# Editing an antibody Fv against a DUF3052 domain-containing protein

The antibody covered a helix on a DUF3052 domain-containing protein from Actinomycetota, together with the loop leading into it and a nearby strand. No binding was measured; all structures and outcomes here are computed predictions.

Target: MSVISKLQIKPGQSVVVLGKPDDVQLEIEAAGDAAAADAVLAFVTTSGDLLGTDAQAALAAARRDALAWVAYPKGGKLGTDLNRDTLAAALSERGVRPVRQVAIDDTWSALRFRPGD

Starting Fv: VH: EVQLVQSGAEVKKPGASVKVSCKASGYTFTSYLMHWVRQAPGQGLEWIGYIATVLGIPTYARKFQGRVTMTADTSTSTVYMELSSLRSEDTAVYYCARAYGPDHYYLDYWGQGTLVTVSS VL: DVQVTQSPSSLSASVGDRVTITCRSSQSLLEDDDTNYLSWYLHKPGKAPQLLIYEASNRASGVPDRFSGSGSGTDFTLTISSLQPEDFATYYCQQSYEAFYTFGQGTKVEIK

Predicted structure:
Amino acid sequence: MSVISKLQIKPGQSVVVLGKPDDVQLEIEAAGDAAAADAVLAFVTTSGDLLGTDAQAALAAARRDALAWVAYPKGGKLGTDLNRDTLAAALSERGVRPVRQVAIDDTWSALRFRPGD
Amino acid sequence: EVQLVQSGAEVKKPGASVKVSCKASGYTFTSYLMHWVRQAPGQGLEWIGYIATVLGIPTYARKFQGRVTMTADTSTSTVYMELSSLRSEDTAVYYCARAYGPDHYYLDYWGQGTLVTVSS
Amino acid sequence: DVQVTQSPSSLSASVGDRVTITCRSSQSLLEDDDTNYLSWYLHKPGKAPQLLIYEASNRASGVPDRFSGSGSGTDFTLTISSLQPEDFATYYCQQSYEAFYTFGQGTKVEIK
């Protein structure tokens, strides 16, 4: 199953990718306005990155119930202080809730967020 | 060696609050999440929530939302769980437990447990 | 919320018996990197719970090889190949998919 299919992105949907490392291979190039996109995928490496504009764009997408994904390094790779549960707690405090996780590659996983309860 | 040492047993009346502590040692405190789990008499294990110690941000099970508060003090490597508006059904042994590793989501080390008794 | 249900609720067995406990999840616990977010714990009265199996099939450090876990997706099994007197305990499965955690109701294993 392709990464696009794992992210639940359907043909014709607009996708914005933020902060993607050069060595991550995706089938879609980032284009367009994150505020209007059908899907937003933001890459974060550390908890400090959750204060940045890329994470804020993903949170805004989650709040409007677009396909909002935040990718983070697996297994402490890249010196991250994040894992799935740390990321889930941090963003849940900001009005969204985690609903699904997928692997992007050997280094990155992504967690989907929807509007909080 | 990893150790989780909890505060002592508590006896409370209905309507009161209890605050249980869990002091961690033998590992880098902020690299691991801390969970709280309880077991009431005759019942199974029940997950209460966890705190992301690096951020001081908790996640609570729905049943406890609004009655539980978890905090972490990184200077003493201690987590706290406070449960308010106590009822008799909150009588249980409360455990802290560490989540193993950066990408593992299971509980590898447990505190000795703290008995909280709620009685009129 | 993901729920997990154990079977049986209790059983009695003799030393040396093979014991099998099942855990069924309300939804798949299999991540697309082939990780199953299911663990097994042993709990004796007066003691803290002890991790036995993580990620469905991996024994935790110090756990005897008579304990094994199997299964994937929604159906999981804990097997004790030759029951020992110290294995009298209640066993719990736990799911940890989607950053919320749920324990099964427990299976009490009694030694005849």

Binder residues are marked HC (heavy chain) or LC (light chain), and unmarked residues belong to the target. Numbering is sequential along each chain.

## HC Leu55Asp, HC Asp103Gln and LC Glu31His

In the starting design, the first incumbent, HC Leu55 rested against Ser47 and Thr86, HC Asp103 against Gly75, and LC Glu31 against Gln101. What followed from editing all three was a large impairment of predicted binding.

No reliable pose emerged. Putting a charge in leucine's packing site may have contributed.

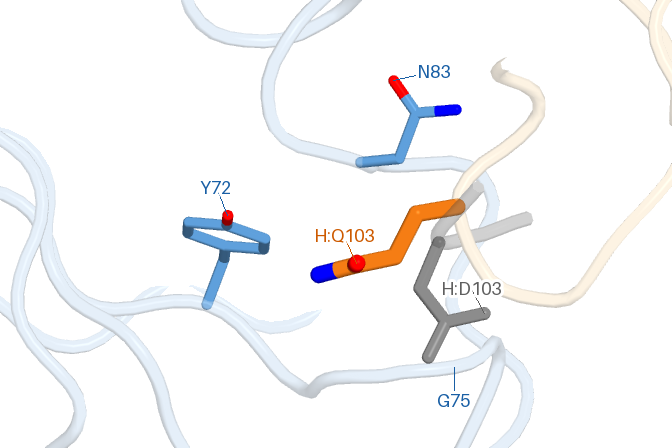
HC Asp103Gln near Tyr72, Gly75 and Asn83, with the old side chain gray, the new one orange and target residues blue. Throughout, dashed lines are the polar contacts of just the one model drawn; only those that persist from model to model count as bonds in the text.

## HC Tyr50Glu, HC Tyr105Glu, LC Tyr37Ser and LC Glu98Tyr

HC Tyr50 and HC Tyr105 hydrogen-bonded to the backbones of Asp85 and Arg84, respectively; LC Tyr37 touched Gln101, and LC Glu98 touched Val99. This candidate's predicted engagement with the target faded sharply.

Its placement was uncertain. Both HC tyrosines had lain against Asp85, which would plausibly repel glutamates.

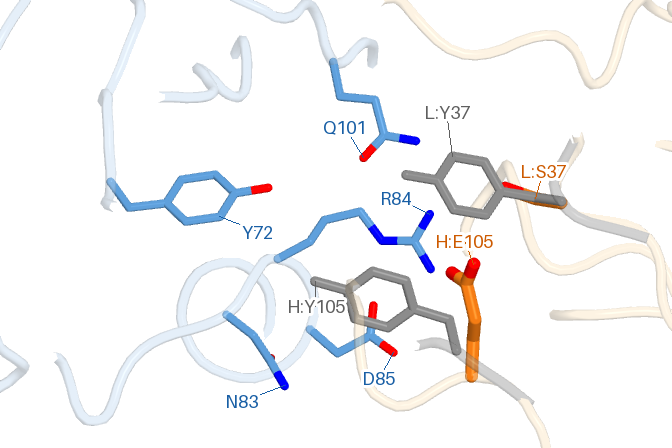
HC Tyr105Glu and LC Tyr37Ser, overlaid on the incumbent's pose, with Arg84, Asp85 and Gln101.

## HC Pro58Thr, HC Ala99Gly, HC Tyr105Ile and LC Glu98Lys

HC Pro58 grazed Ala89, HC Ala99 had no stable contact, HC Tyr105 lay across Asn83, Arg84 and Asp85, and LC Glu98 met Val99. Against the incumbent, the candidate was predicted to bind far more weakly.

It could not be placed reliably, perhaps because isoleucine offers neither tyrosine's flat ring nor its hydroxyl.

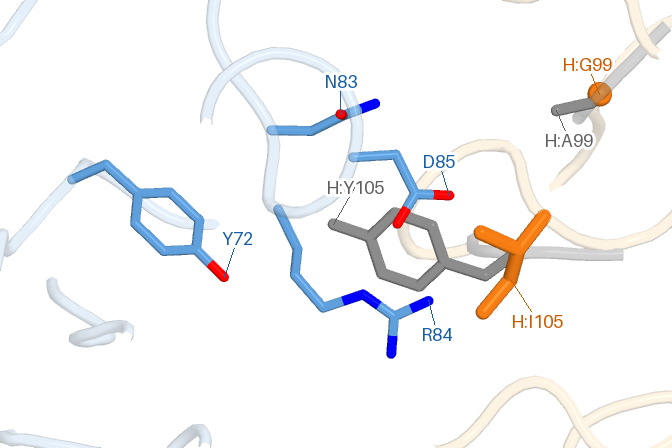
HC Tyr105Ile and HC Ala99Gly, overlaid on the incumbent's pose, with Asn83, Arg84 and Asp85.

## HC Pro58Thr, HC Tyr105Phe and LC Glu98Gln

Phenylalanine kept the ring of HC Tyr105 but removed the hydroxyl bonded to Arg84; the other edits lay beside Ala89 and Val99. Following these edits, modelled binding was greatly reduced.

No dependable pose remained. The hydroxyl may have mattered, though its loss was not isolated.

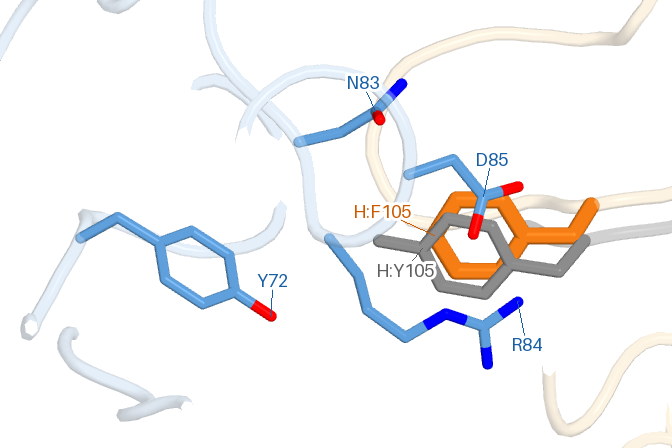
HC Tyr105Phe beside Tyr72, Asn83, Arg84 and Asp85.

## HC Pro58Thr, HC Gly101Ser, HC Pro102Ala and HC Tyr105Phe

Two edits recurred, joined by changes to HC Gly101, which brushed Asn83, and HC Pro102, which lay against Gly75 and Gly76. As a variant of the incumbent, this was a much weaker predicted binder.

Its contacts were unresolved. Besides the missing hydroxyl, replacing glycine and proline could have reshaped the third HC binding loop.

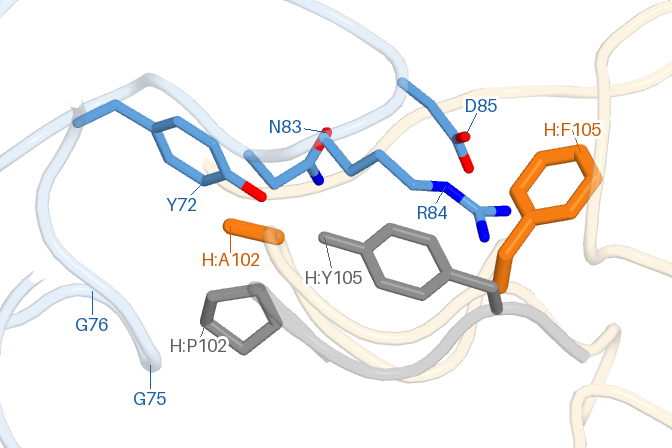
HC Tyr105Phe and HC Pro102Ala with Gly75, Gly76, Asn83 and Arg84.

## HC Thr59Trp, HC Tyr105Asp, LC Asp32Glu and LC Tyr101Asp

HC Thr59 skimmed Ala89, LC Asp32 formed a salt bridge with Lys6, and both tyrosines touched Asp85. With these edits swapped in, the Fv ended up a far weaker binder in the prediction.

No trustworthy pose resulted. Repulsion between the new aspartates and Asp85 was a plausible cause.

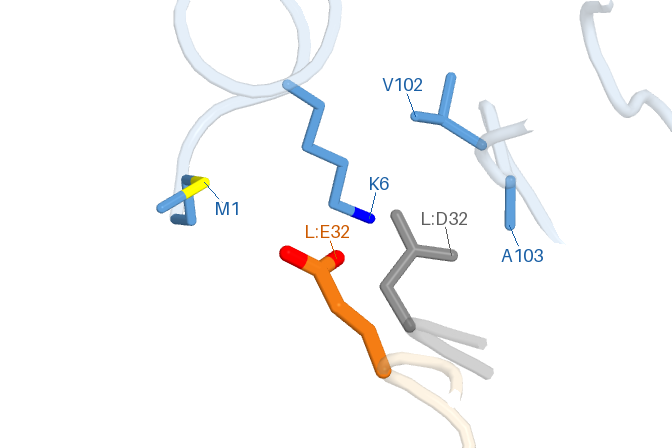
LC Asp32Glu, overlaid on the incumbent's pose, with Lys6, Val102 and Ala103.

## HC Ala99Gly

This edit removed a methyl group that made no lasting target contact. What followed for predicted binding was essentially no net effect.

Glycine likewise stayed clear of the target, although LC Ala99 settled against Arg84 and Asp85. The methyl seemed dispensable, and the starting design remained the incumbent.

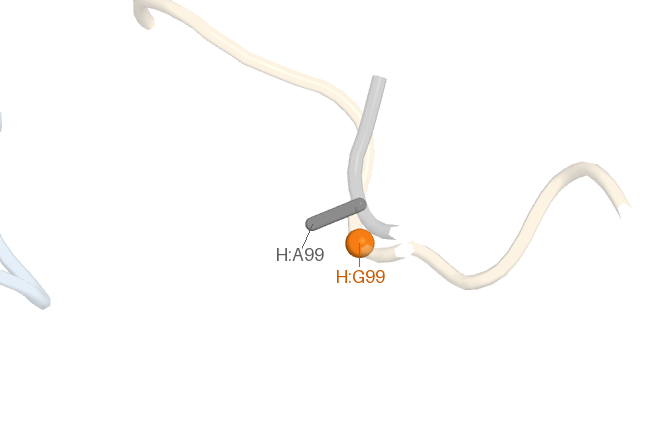
HC Ala99Gly, with no target residue near enough to draw.

## LC Ala99Gln

LC Ala99 only grazed Arg84, Asp85, Ala88 and Pro98. With glutamine there, predicted engagement intensified greatly, and the candidate became the incumbent.

Glutamine packed against Ala88 and Pro98, while LC Asp32 lost its packing with Lys6 and LC Tyr101 with Asp85. The longer side chain probably filled space between helix and strand that alanine could not reach.

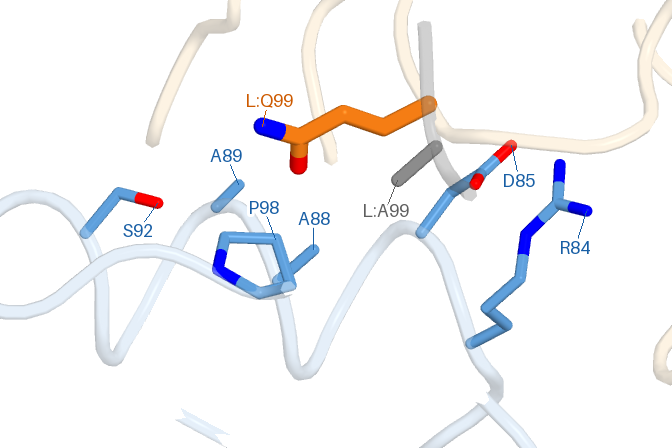
LC Ala99Gln among Arg84, Asp85, Ala88 and Pro98.

## HC Leu33Pro, HC His104Lys, HC Leu107Phe and LC Tyr97Ile

HC Leu33 touched Asp85, and the LC Tyr97 backbone bonded to Arg84; the other two residues lacked stable contacts. Against the incumbent, the candidate was predicted to bind more tightly, and all four edits were carried forward.

Proline merely brushed Asn83 and Thr86, isoleucine kept the backbone bond, and lysine and phenylalanine stayed off the target. Elsewhere, HC Leu55 gained packing with Ala90 and LC Asp32 with Lys6, while HC Pro102 left Gly76. These shifts did not clearly explain the gain.

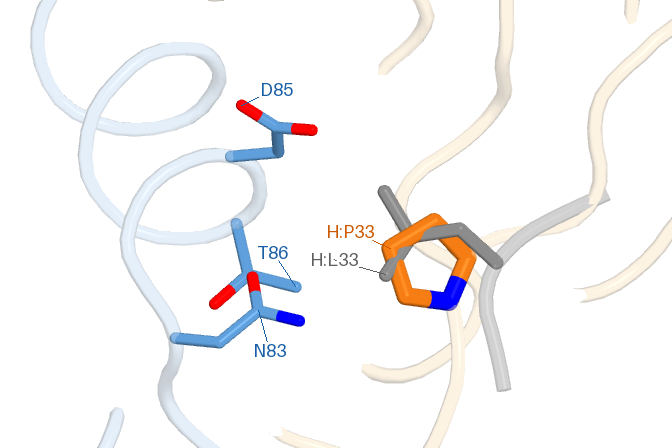
HC Leu33Pro near Asn83, Asp85 and Thr86.

## HC Tyr50Trp, HC Tyr105Phe and LC Glu98Trp

The tyrosines bonded to the backbones of Asp85 and Arg84, while LC Glu98 bonded to Arg84 through its own backbone. Following these edits, computed binding was sharply reduced.

Both new HC rings still packed against the target, but their hydrogen bonds were gone. LC Trp98 spread across Arg84, Pro98 through Gln101, and Leu111. Added bulk apparently could not make up for the hydroxyls.

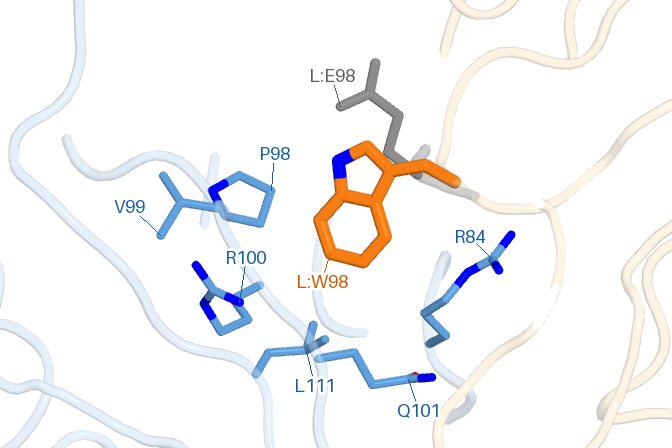
LC Glu98Trp with Arg84, Pro98, Val99, Arg100, Gln101 and Leu111.

## LC Glu98Gly

This edit removed the side chain of a residue whose backbone held Arg84. As a variant of the incumbent, it was predicted to be about equally effective, and was not retained.

The backbone bond survived, suggesting that it needed no side chain. LC Tyr37 gained a hydrogen bond to Gln101, while LC Asp32 lost its links to Lys6 and Ala103.

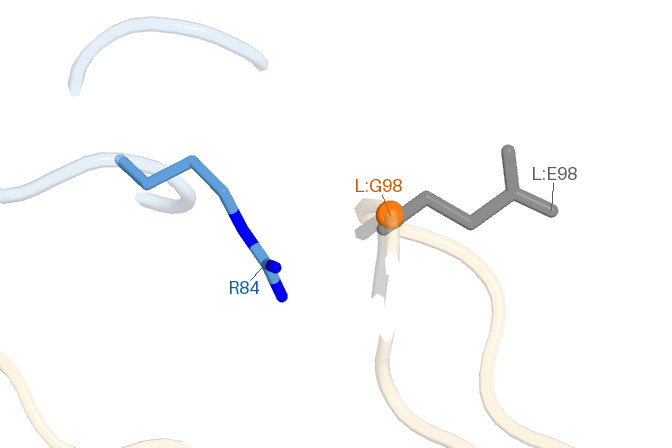
LC Glu98Gly beside Arg84.

## HC Pro102Arg, HC Asp108Ala and LC Glu98Gly

HC Pro102 touched Gly75 and bonded through its backbone to Asn83, HC Asp108 lacked stable contacts, and LC Glu98 held Arg84 as before. With these edits swapped in, the candidate ended up a stronger predicted binder and the new incumbent.

Arginine kept proline's contacts, reached Gly76 and hydrogen-bonded to the Thr80 backbone. LC Tyr101 gained a bond to Arg84, while HC Asp103 lost one to Gly75. A long hydrogen-bond donor plausibly suited this loop's backbone carbonyls. LC Glu98Gly had been neutral alone, but HC Asp108Ala may have contributed.

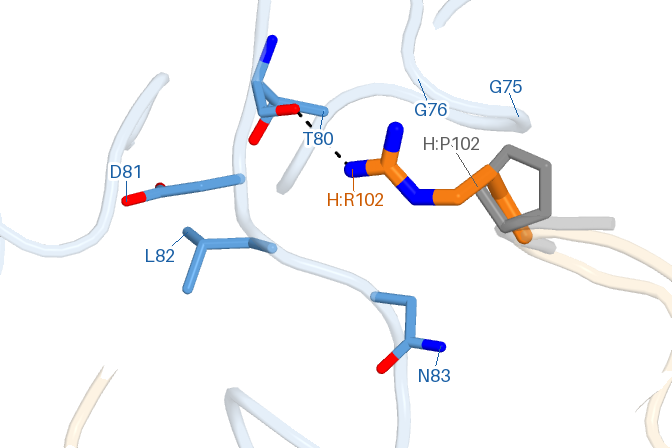
HC Pro102Arg with Gly75, Gly76, Thr80 and Asn83.

## LC Ile97Leu

LC Ile97, whose backbone bonded to Arg84, was changed to its isomer. No appreciable change in predicted binding followed, and the incumbent stood.

Leucine kept the bond, as tyrosine and isoleucine had, so the contact appeared indifferent to side-chain shape.

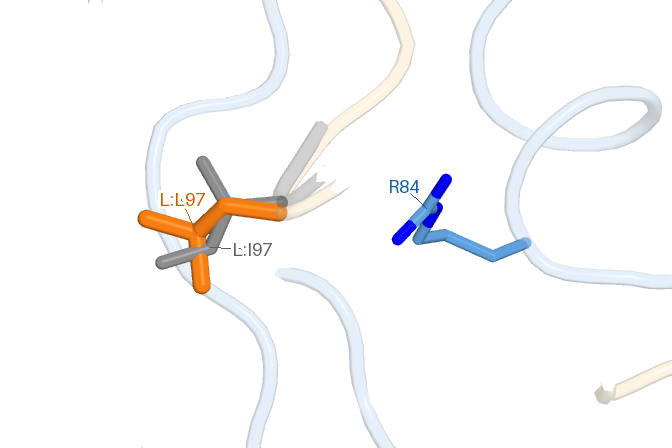
LC Ile97Leu beside Arg84.

## HC Val54Arg, HC Asp103Tyr and LC Gln99Val

HC Val54 touched Asp81, HC Asp103 touched Gly75, and LC Gln99 spanned Ala88 and Pro98. This candidate's modelled engagement faded steeply.

The new arginine only grazed Asp81. Tyrosine contacted Gly75, Gly76 and Asn83, but HC Arg102 lost Gly75. Valine met Arg84, Asp85 and Ala88 without packing against Pro98; like alanine, it was probably too short, though the other edits could share the blame.

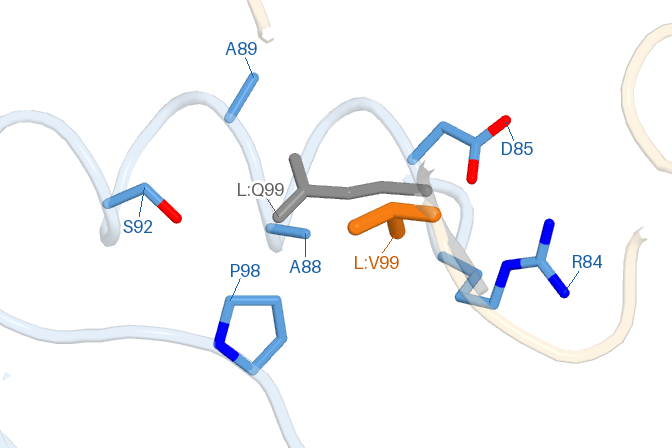
LC Gln99Val among Arg84, Asp85, Ala88 and Pro98.

## HC Thr59Asn, HC Tyr105Glu and LC Tyr101Ser

HC Thr59 brushed Ala89, while both tyrosines engaged Arg84 and Asp85. Against the incumbent, the candidate was expected to bind far more weakly.

Asparagine and serine made no lasting contact, and LC Gln99 lost Ala88. Glutamate formed a salt bridge with Arg84 but sat close to Asp85. That repulsion and the lost tyrosine bonds likely outweighed the bridge.

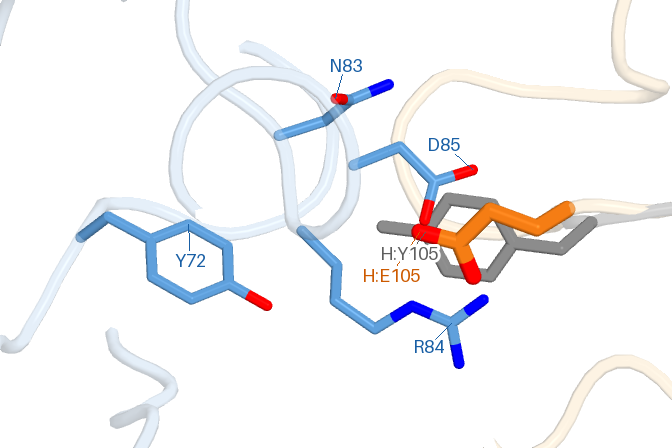
HC Tyr105Glu beside Tyr72, Asn83, Arg84 and Asp85.

## HC Val54Ser, HC Arg102His, LC Asp32Glu and LC Tyr37Ala

HC Val54 touched Asp81, HC Arg102 bonded to Thr80, LC Asp32 touched Val102, and LC Tyr37 skimmed Arg84 and Gln101. Following these edits, predicted binding was reduced.

Histidine bonded to the backbone of Gly76 instead of Thr80, serine only brushed Asp81 and Thr86, and alanine lost contact. These losses may have outweighed a new salt bridge from LC Glu32 to Lys6.

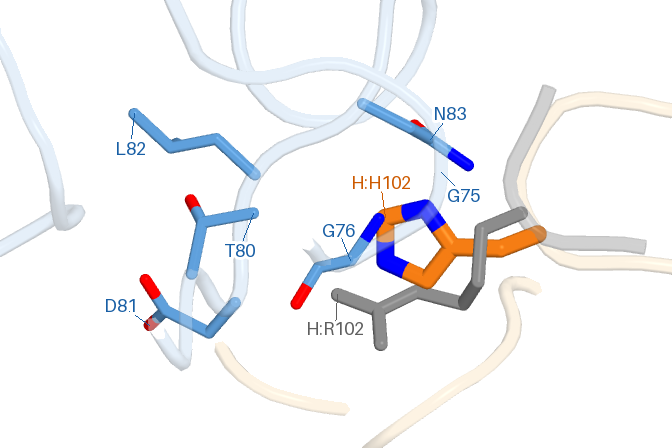
HC Arg102His with Gly75, Gly76, Thr80 and Asn83.

## The final design and what the target favored

The best design, predicted to bind far better than the start, combined HC Leu33Pro, HC Pro102Arg, HC His104Lys, HC Leu107Phe and HC Asp108Ala with LC Tyr97Ile, LC Glu98Gly and LC Ala99Gln.

Final Fv: VH: EVQLVQSGAEVKKPGASVKVSCKASGYTFTSYPMHWVRQAPGQGLEWIGYIATVLGIPTYARKFQGRVTMTADTSTSTVYMELSSLRSEDTAVYYCARAYGRDKYYFAYWGQGTLVTVSS VL: DVQVTQSPSSLSASVGDRVTITCRSSQSLLEDDDTNYLSWYLHKPGKAPQLLIYEASNRASGVPDRFSGSGSGTDFTLTISSLQPEDFATYYCQQSIGQFYTFGQGTKVEIK

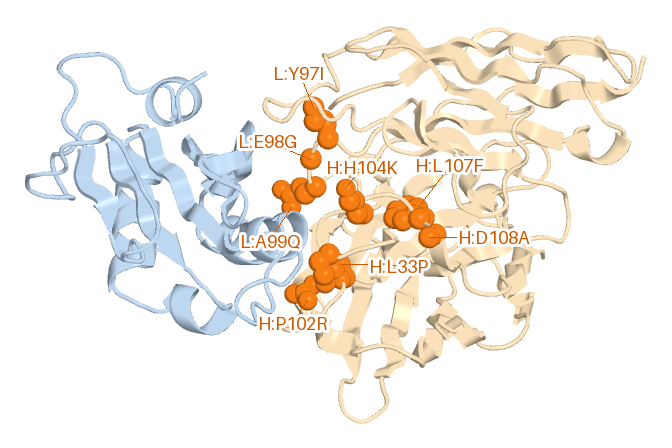
The final complex, with the target pale blue, the binder pale orange and side chains that differ from the start as orange spheres.

The predictions favored tyrosines at HC 50, HC 105 and LC 101, hydrogen-bonding around Arg84 and Asp85. Every candidate that replaced HC Tyr105 fared far worse, although none changed it alone. Acidic residues and rings without hydroxyls appeared to be poor choices around this pair. LC 96 to 98 held Arg84 through their backbones, and LC 97 and LC 98 tolerated different side chains.

Around that core, the predictions favored reach. The clearest case was glutamine at LC 99, spanning Ala88 and Pro98; a less certain one was arginine at HC 102, extending to Thr80. Nonpolar side chains at HC 54, HC 55 and HC 57 supplied packing along the loop and helix. Candidates that traded these contacts away fared worse in the predictions, even when they gained a salt bridge or extra packing elsewhere.